User: What is the target, and where does the nanobody sit on it?

Target: MAIDLNKQYIAEINTNLGTFKIKLLASQTPVTVNNFVFLAKNNFYDGVKFHRVIKGFMIQTGDPTGTGAGGPGYTFQDELPPVLPYDTGIVAMANSGPNTNGSQFFICNGEGAKALNNNPNYTVFGQVIEGMEVVQKISATPVQKNKFGELSSPIEDIYIESITIKEE

Starting nanobody: QVQLQESGGGLVQPGGSLRLSCAASGTNFGRNAFGWYRQAPGKERELVASIFPFDYIEYAESVEGRFTISRDNVKNTLYLQMNSLKPEDTAMYYCRDEETGSWGQGTQVTVSS

Backbone model:
Amino acid sequence: MAIDLNKQYIAEINTNLGTFKIKLLASQTPVTVNNFVFLAKNNFYDGVKFHRVIKGFMIQTGDPTGTGAGGPGYTFQDELPPVLPYDTGIVAMANSGPNTNGSQFFICNGEGAKALNNNPNYTVFGQVIEGMEVVQKISATPVQKNKFGELSSPIEDIYIESITIKEE
Amino acid sequence: QVQLQESGGGLVQPGGSLRLSCAASGTNFGRNAFGWYRQAPGKERELVASIFPFDYIEYAESVEGRFTISRDNVKNTLYLQMNSLKPEDTAMYYCRDEETGSWGQGTQVTVSS
């Protein structure tokens, strides 16, 4: 295990549009937070795009391929029910069905994210505690239709430059 | 193999309602993107409503406020609730699994006085 459950963990997400900080819910979602911290400390997320951006809903990242189909080469179990309801600033794992978490995660950026509470299938593992205006700046980027017709693909790339993990 | 079967079409008067169903098998139903499309005689097939991962929904402007897309992951069924129907909504309606590109056979909706 890459984390100590008695410590507080803060992820500082440095992007080409600015920096925001996520409080990681290590004691409530230890498996998920352990995976995120492990990948972050191994520079897995360096250069990874926000490939899916929907203003008023969420921004999604964590796929090294940038396509929405990629991950770290393994999957792991959900930690459900979510420890907090989905709402602006909540950080959760994307998945493709039960127990298919990999590396992709999303940050809720508006009221539209509350609809996820009707079918709460995504592990909540963090909350934005600083730099929500950076998340909203990312959320406001011009988008075009992706391969499947969703209006969510940034026209200009937005990417994670680095993630720094702070223990407190 | 993906199989999609639409139903629920029919003849209805203007202002009326219909609920279309699309039964799906052989697909990652709860996670895939799906769409309802329609094709009126002499026109190209056009997108009406989409449901994307995390149940994110988009509508064509011509139907927004009148149509509602939804899905039932237990029954693996996609729905299109169509209210306040207009003669311009007359078309063959198709569901599509956007991830696989698979189409259903279609169901006819006819709105006439």

Advisor: It is a peptidyl-prolyl cis-trans isomerase from Desulforamulus ferrireducens. Its site includes a hydrophobic pocket lined by Phe57, Met58, Phe106 and Tyr122, the polar Arg52 and Gln60, and a loop spanning Phe148 to Leu151. Numbering is sequential along each chain, not by antibody convention.

All structures here are computed, and every verdict on binding is a prediction, not a measurement. Each design modifies the best so far, the baseline, and its mutations carry forward only if it improves on that.

User: What do P53Q and I57T do?

Advisor: They are predicted to boost binding, and both enter the baseline. In CDR2, Gln53 keeps proline's backbone hydrogen bond to target Arg52 and adds a hydrogen bond to target Gln60. Position 57 makes no steady contact either way, so glutamine's amide is a plausible but unisolated cause.

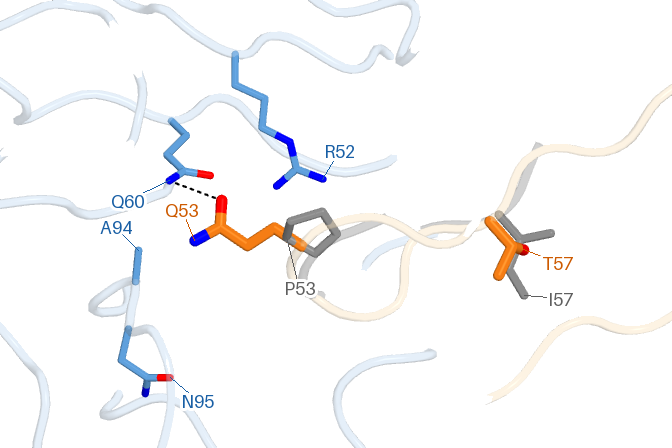
P53Q and I57T with target Arg52 and Gln60; old side chains are gray, new ones orange and target residues blue. These views use one predicted model apiece and draw its polar contacts as dashes; the text follows the consensus of the predictions, so the two can differ.

User: And Q53D with E58D?

Advisor: Predicted binding is about unchanged, so the baseline stays. Asp53 keeps the backbone bond but loses target Gln60, while the shorter Asp58 drops a hydrogen bond to target Leu151's backbone. The contacts don't explain why these losses are tolerated.

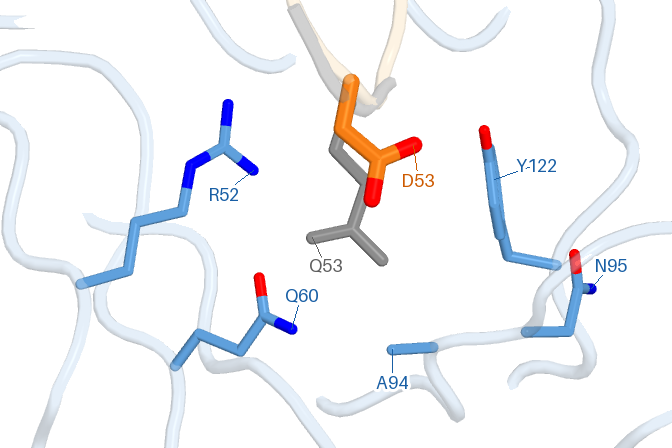
Q53D with target Arg52 and Gln60.

User: What about N28K and F52L?

Advisor: This is a far poorer predicted binder. In the baseline, Asn28 grazes target Ser96, and Phe52 lies against target Phe148, Gly149 and Glu150. The variant cannot be placed reliably; losing the ring's broad surface may be why.

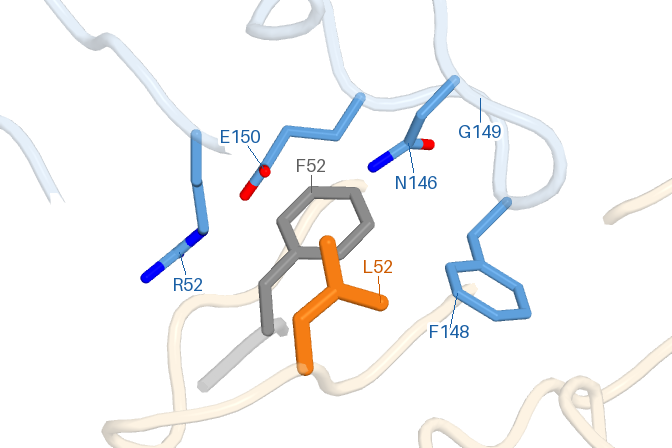
F52L with target Phe148, Gly149 and Glu150.

User: How do Y56I and E99Y fare?

Advisor: They are predicted to diminish binding greatly. Tyr56 meets target Ile54, Phe57 and Glu150, whereas isoleucine reaches only Phe57, suggesting insufficient coverage. In CDR3, position 99 still touches target Phe148. Binder Gln53 gains a bond to target Asn95's backbone, and binder Glu58 loses its own to Leu151.

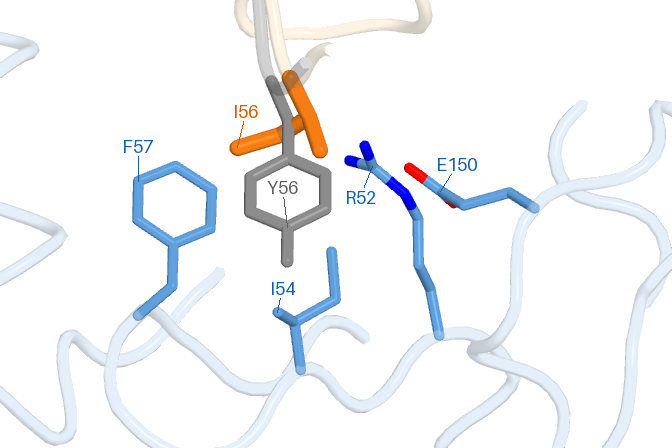
Y56I with target Ile54, Phe57 and Glu150.

User: E58Y and E99N?

Advisor: The pair is predicted to be harmful. Tyr58 gives up the bond to target Leu151, while Asn99 stays against target Phe148. The design with Asp58 tolerates losing that bond, so this alone is an incomplete explanation.

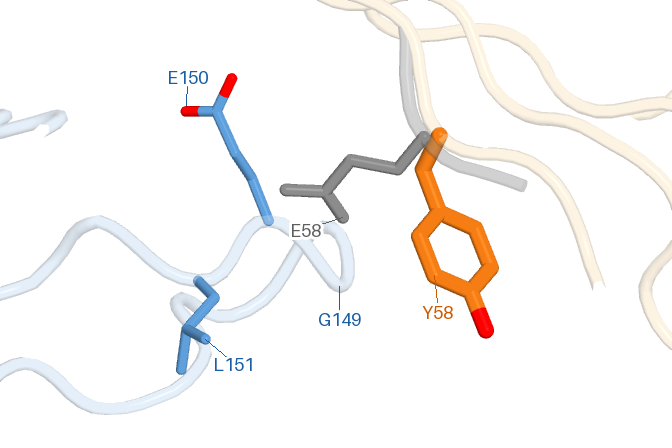
E58Y with target Glu150 and Leu151.

User: What happens with R31F and Y56G?

Advisor: Predicted binding diminishes sharply, and no dependable pose emerges. Arg31, in CDR1, normally rests on target Ser96. Glycine removes the side chain covering target Ile54 and Phe57 and may loosen CDR2, though either mutation could be responsible.

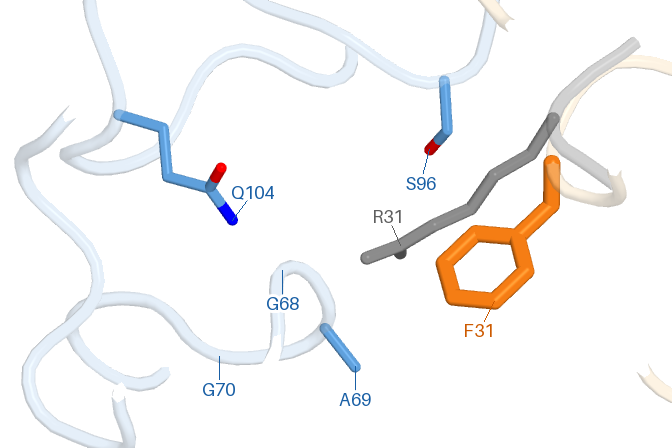
R31F overlaid on the baseline pose, with target Ser96 and Gln104.

User: And R31S with F54L?

Advisor: Together they are predicted to be harmless, without displacing the baseline. Ser31 still touches target Ser96. Leu54 keeps target Phe57, Met58, Phe106 and Tyr122 but loses Gln60 and Ala94, so a smaller hydrophobic residue seems adequate in this combination.

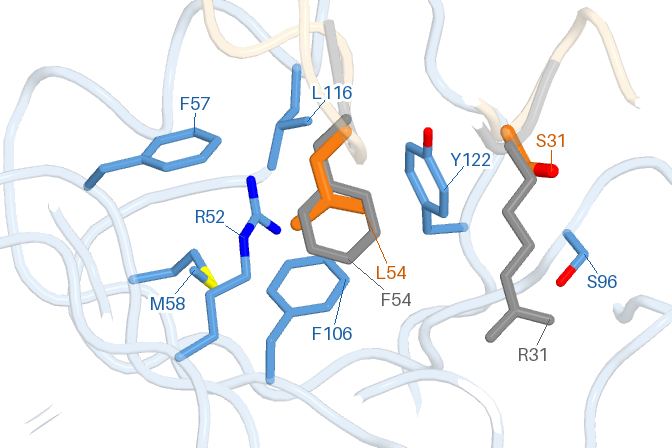
F54L and R31S with target Phe57, Met58, Ser96 and Tyr122.

User: Y56R and E99D?

Advisor: They make a poorer predicted binder. Arg56 retains target Ile54 and Phe57 and forms a salt bridge with Glu150, and Asp99 keeps target Phe148. However, binder Glu58 loses its bond to target Leu151. Charge pairing may not replace the fit of tyrosine's ring.

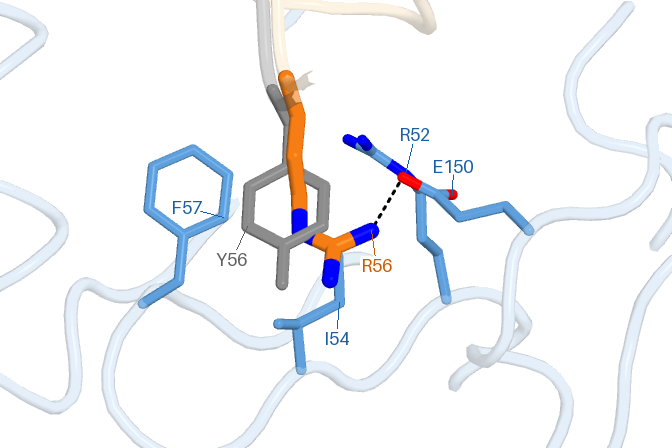
Y56R with target Ile54, Phe57 and Glu150.

User: What of R31K and A33G?

Advisor: These are predicted to diminish binding. Lys31 only brushes target Ser96 and Phe148, Gly33 loses most of alanine's contact with Phe148, and binder Glu58's backbone partner, target Leu151, is released. Alanine's methyl may help seat the target loop.

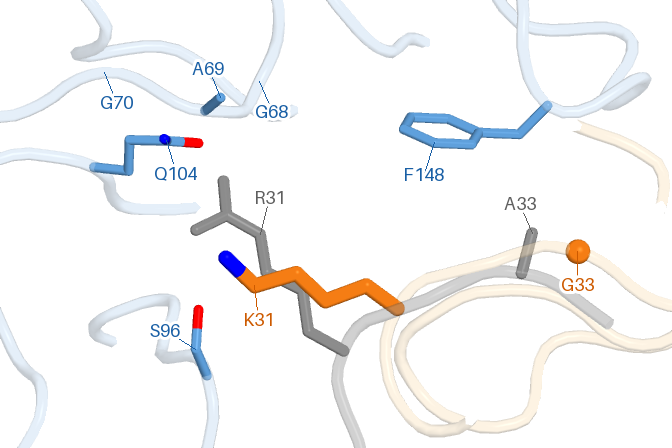
R31K and A33G with target Ser96 and Phe148.

User: F52L with Y56H?

Advisor: This combination is predicted to be very harmful, leaving the pose uncertain. It changes both binder rings touching target Glu150, and the smaller replacements may cover too little surface.

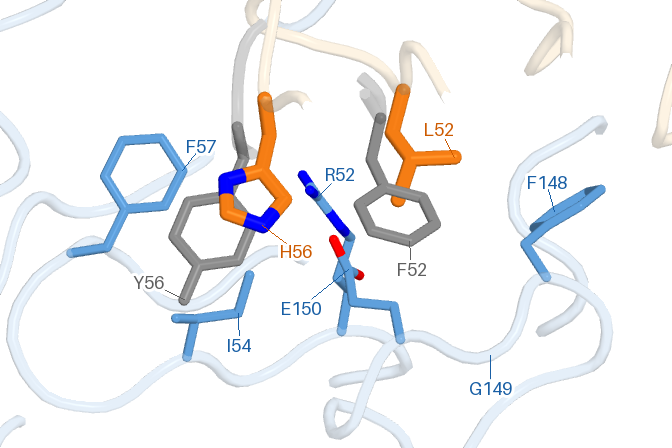
Y56H and F52L with target Phe57, Phe148 and Glu150.

User: How about F52I and F54Y?

Advisor: The design is a much poorer predicted binder, with no trustworthy placement. Isoleucine removes the ring lying along the target loop, while tyrosine adds a hydroxyl where Phe54 occupies a largely nonpolar pocket. Either could matter.

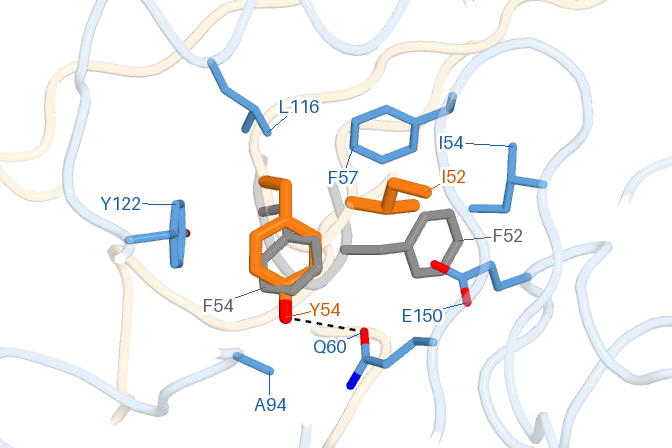
F54Y and F52I with target Phe57, Leu116, Tyr122 and Glu150.

User: Y56S and E98I?

Advisor: They are predicted to be harmful. Ser56 hydrogen-bonds to target Arg52 and Glu150 and keeps Phe57, but loses Ile54. Position 98 touches target Phe148 either way, and binder Gln53 gains a bond to target Asn95's backbone. Extra hydrogen bonds apparently fail to offset lost packing.

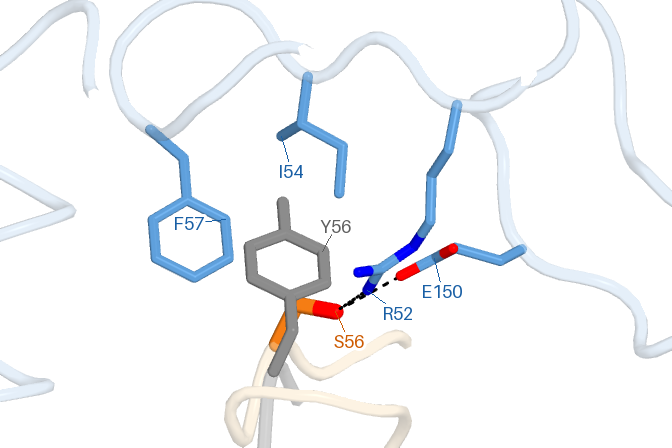
Y56S with target Arg52, Ile54 and Glu150.

User: What do R31Q and F52R do?

Advisor: They are predicted to diminish binding severely. The original residues contact target Ser96 and the Phe148 loop, respectively; the new contacts are too uncertain to describe. A flexible, charged side chain may substitute poorly for the binder's flat Phe52.

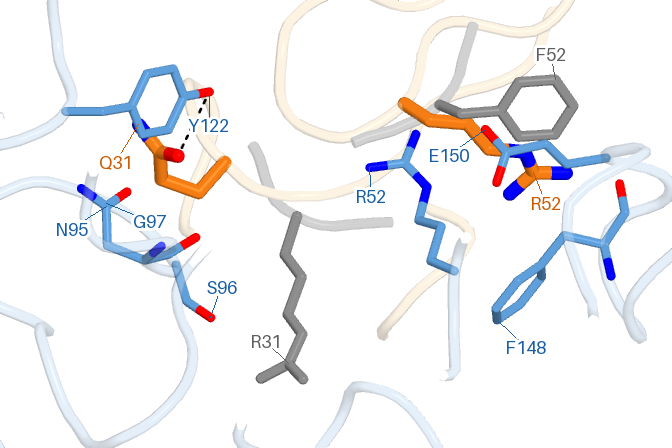
R31Q and F52R with target Ser96, Phe148 and Glu150.

User: And F52L with Q53R?

Advisor: It is a far poorer predicted binder, lacking a reliable pose. Besides removing the ring against target Phe148, it replaces target Gln60's hydrogen-bond partner with a positive charge that target Arg52 might repel.

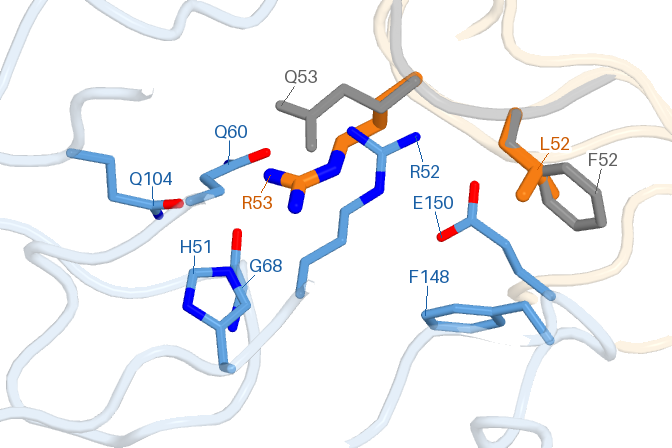
Q53R and F52L overlaid on the baseline pose, with target Arg52, Gln60 and Phe148.

User: A33V and F54D?

Advisor: These are predicted to be very harmful. Val33 preserves contact with target Phe148. Asp54 forms a salt bridge with target Arg52 and keeps Phe57 and Tyr122, but loses Met58, Gln60, Ala94 and Phe106. A short carboxylate probably underfills the pocket and is costly to bury.

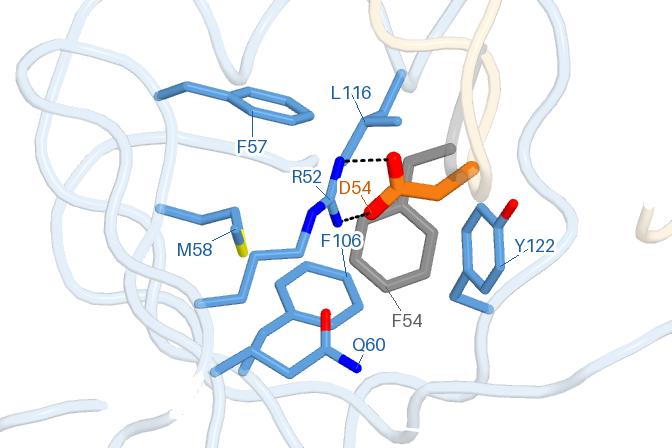
F54D with target Arg52, Phe57, Met58 and Phe106.

User: What about R31S and E99D?

Advisor: The pair is predicted to be helpful and joins the baseline. Ser31 touches target Ser96 more lightly than arginine does, and Asp99, like glutamate, rests on target Phe148. These contacts don't explain the gain, and neither mutation is tested alone.

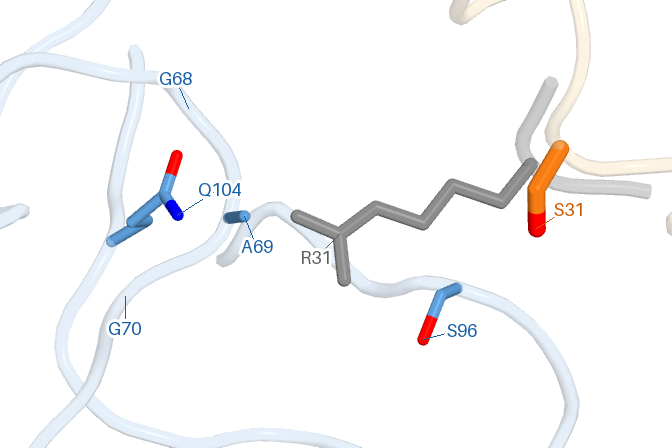
R31S with target Ser96 and Gln104.

User: F52Y and F54L?

Advisor: They are predicted to diminish binding. Tyr52 keeps the loop contacts and adds a hydrogen bond to target Gly149's backbone, but Leu54 loses target Gln60, Ala94 and Leu116. Binder Gln53 also loses a bond to target Arg52, and binder Glu58 loses target Glu150 and Leu151, suggesting that CDR2 shifts.

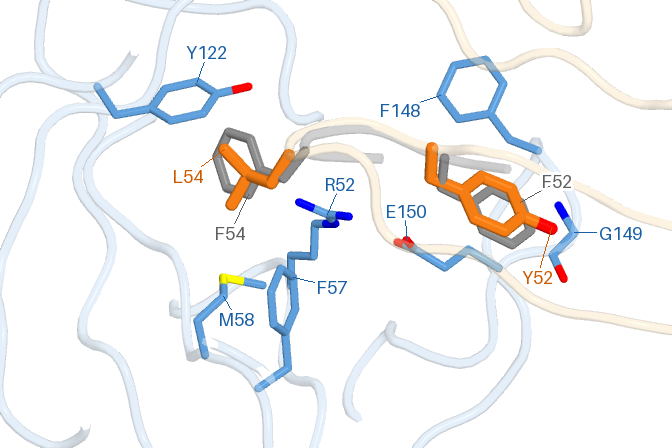
F54L and F52Y with target Phe57, Tyr122 and Gly149.

User: Which design comes out best?

Advisor: The one carrying R31S, P53Q, I57T and E99D is a far better predicted binder than the start, with a confidently modelled interface.

Its sequence: QVQLQESGGGLVQPGGSLRLSCAASGTNFGSNAFGWYRQAPGKERELVASIFQFDYTEYAESVEGRFTISRDNVKNTLYLQMNSLKPEDTAMYYCRDEDTGSWGQGTQVTVSS

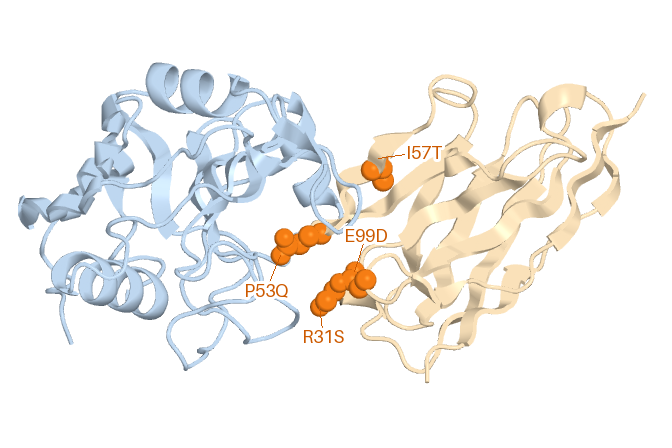
The final complex, with the target pale blue, the binder pale orange and mutated side chains as orange spheres.

User: What does this target want from a binder?

Advisor: The predictions favor an aromatic CDR2: Phe52 along the target's Phe148 loop, Phe54 in the hydrophobic pocket, and Tyr56 across target Ile54, Phe57 and Glu150. Around these, they favor Gln53 hydrogen-bonding to target Arg52 and Gln60, and Glu58 reaching target Leu151's backbone, though that bond is sometimes dispensable. Binder Ala33 and Asp99 sit against target Phe148, and a small Ser31 is favored alongside Asp99.

They disfavor nonaromatic residues at binder position 52, aspartate at 54, and replacing Tyr56; leucine at 54 is tolerated in one pairing but not another. Because the mutations come in pairs, these preferences are inferences. Overall, the predictions favor adding polar contacts while preserving hydrophobic packing, rather than trading that packing for a salt bridge or hydrogen bond.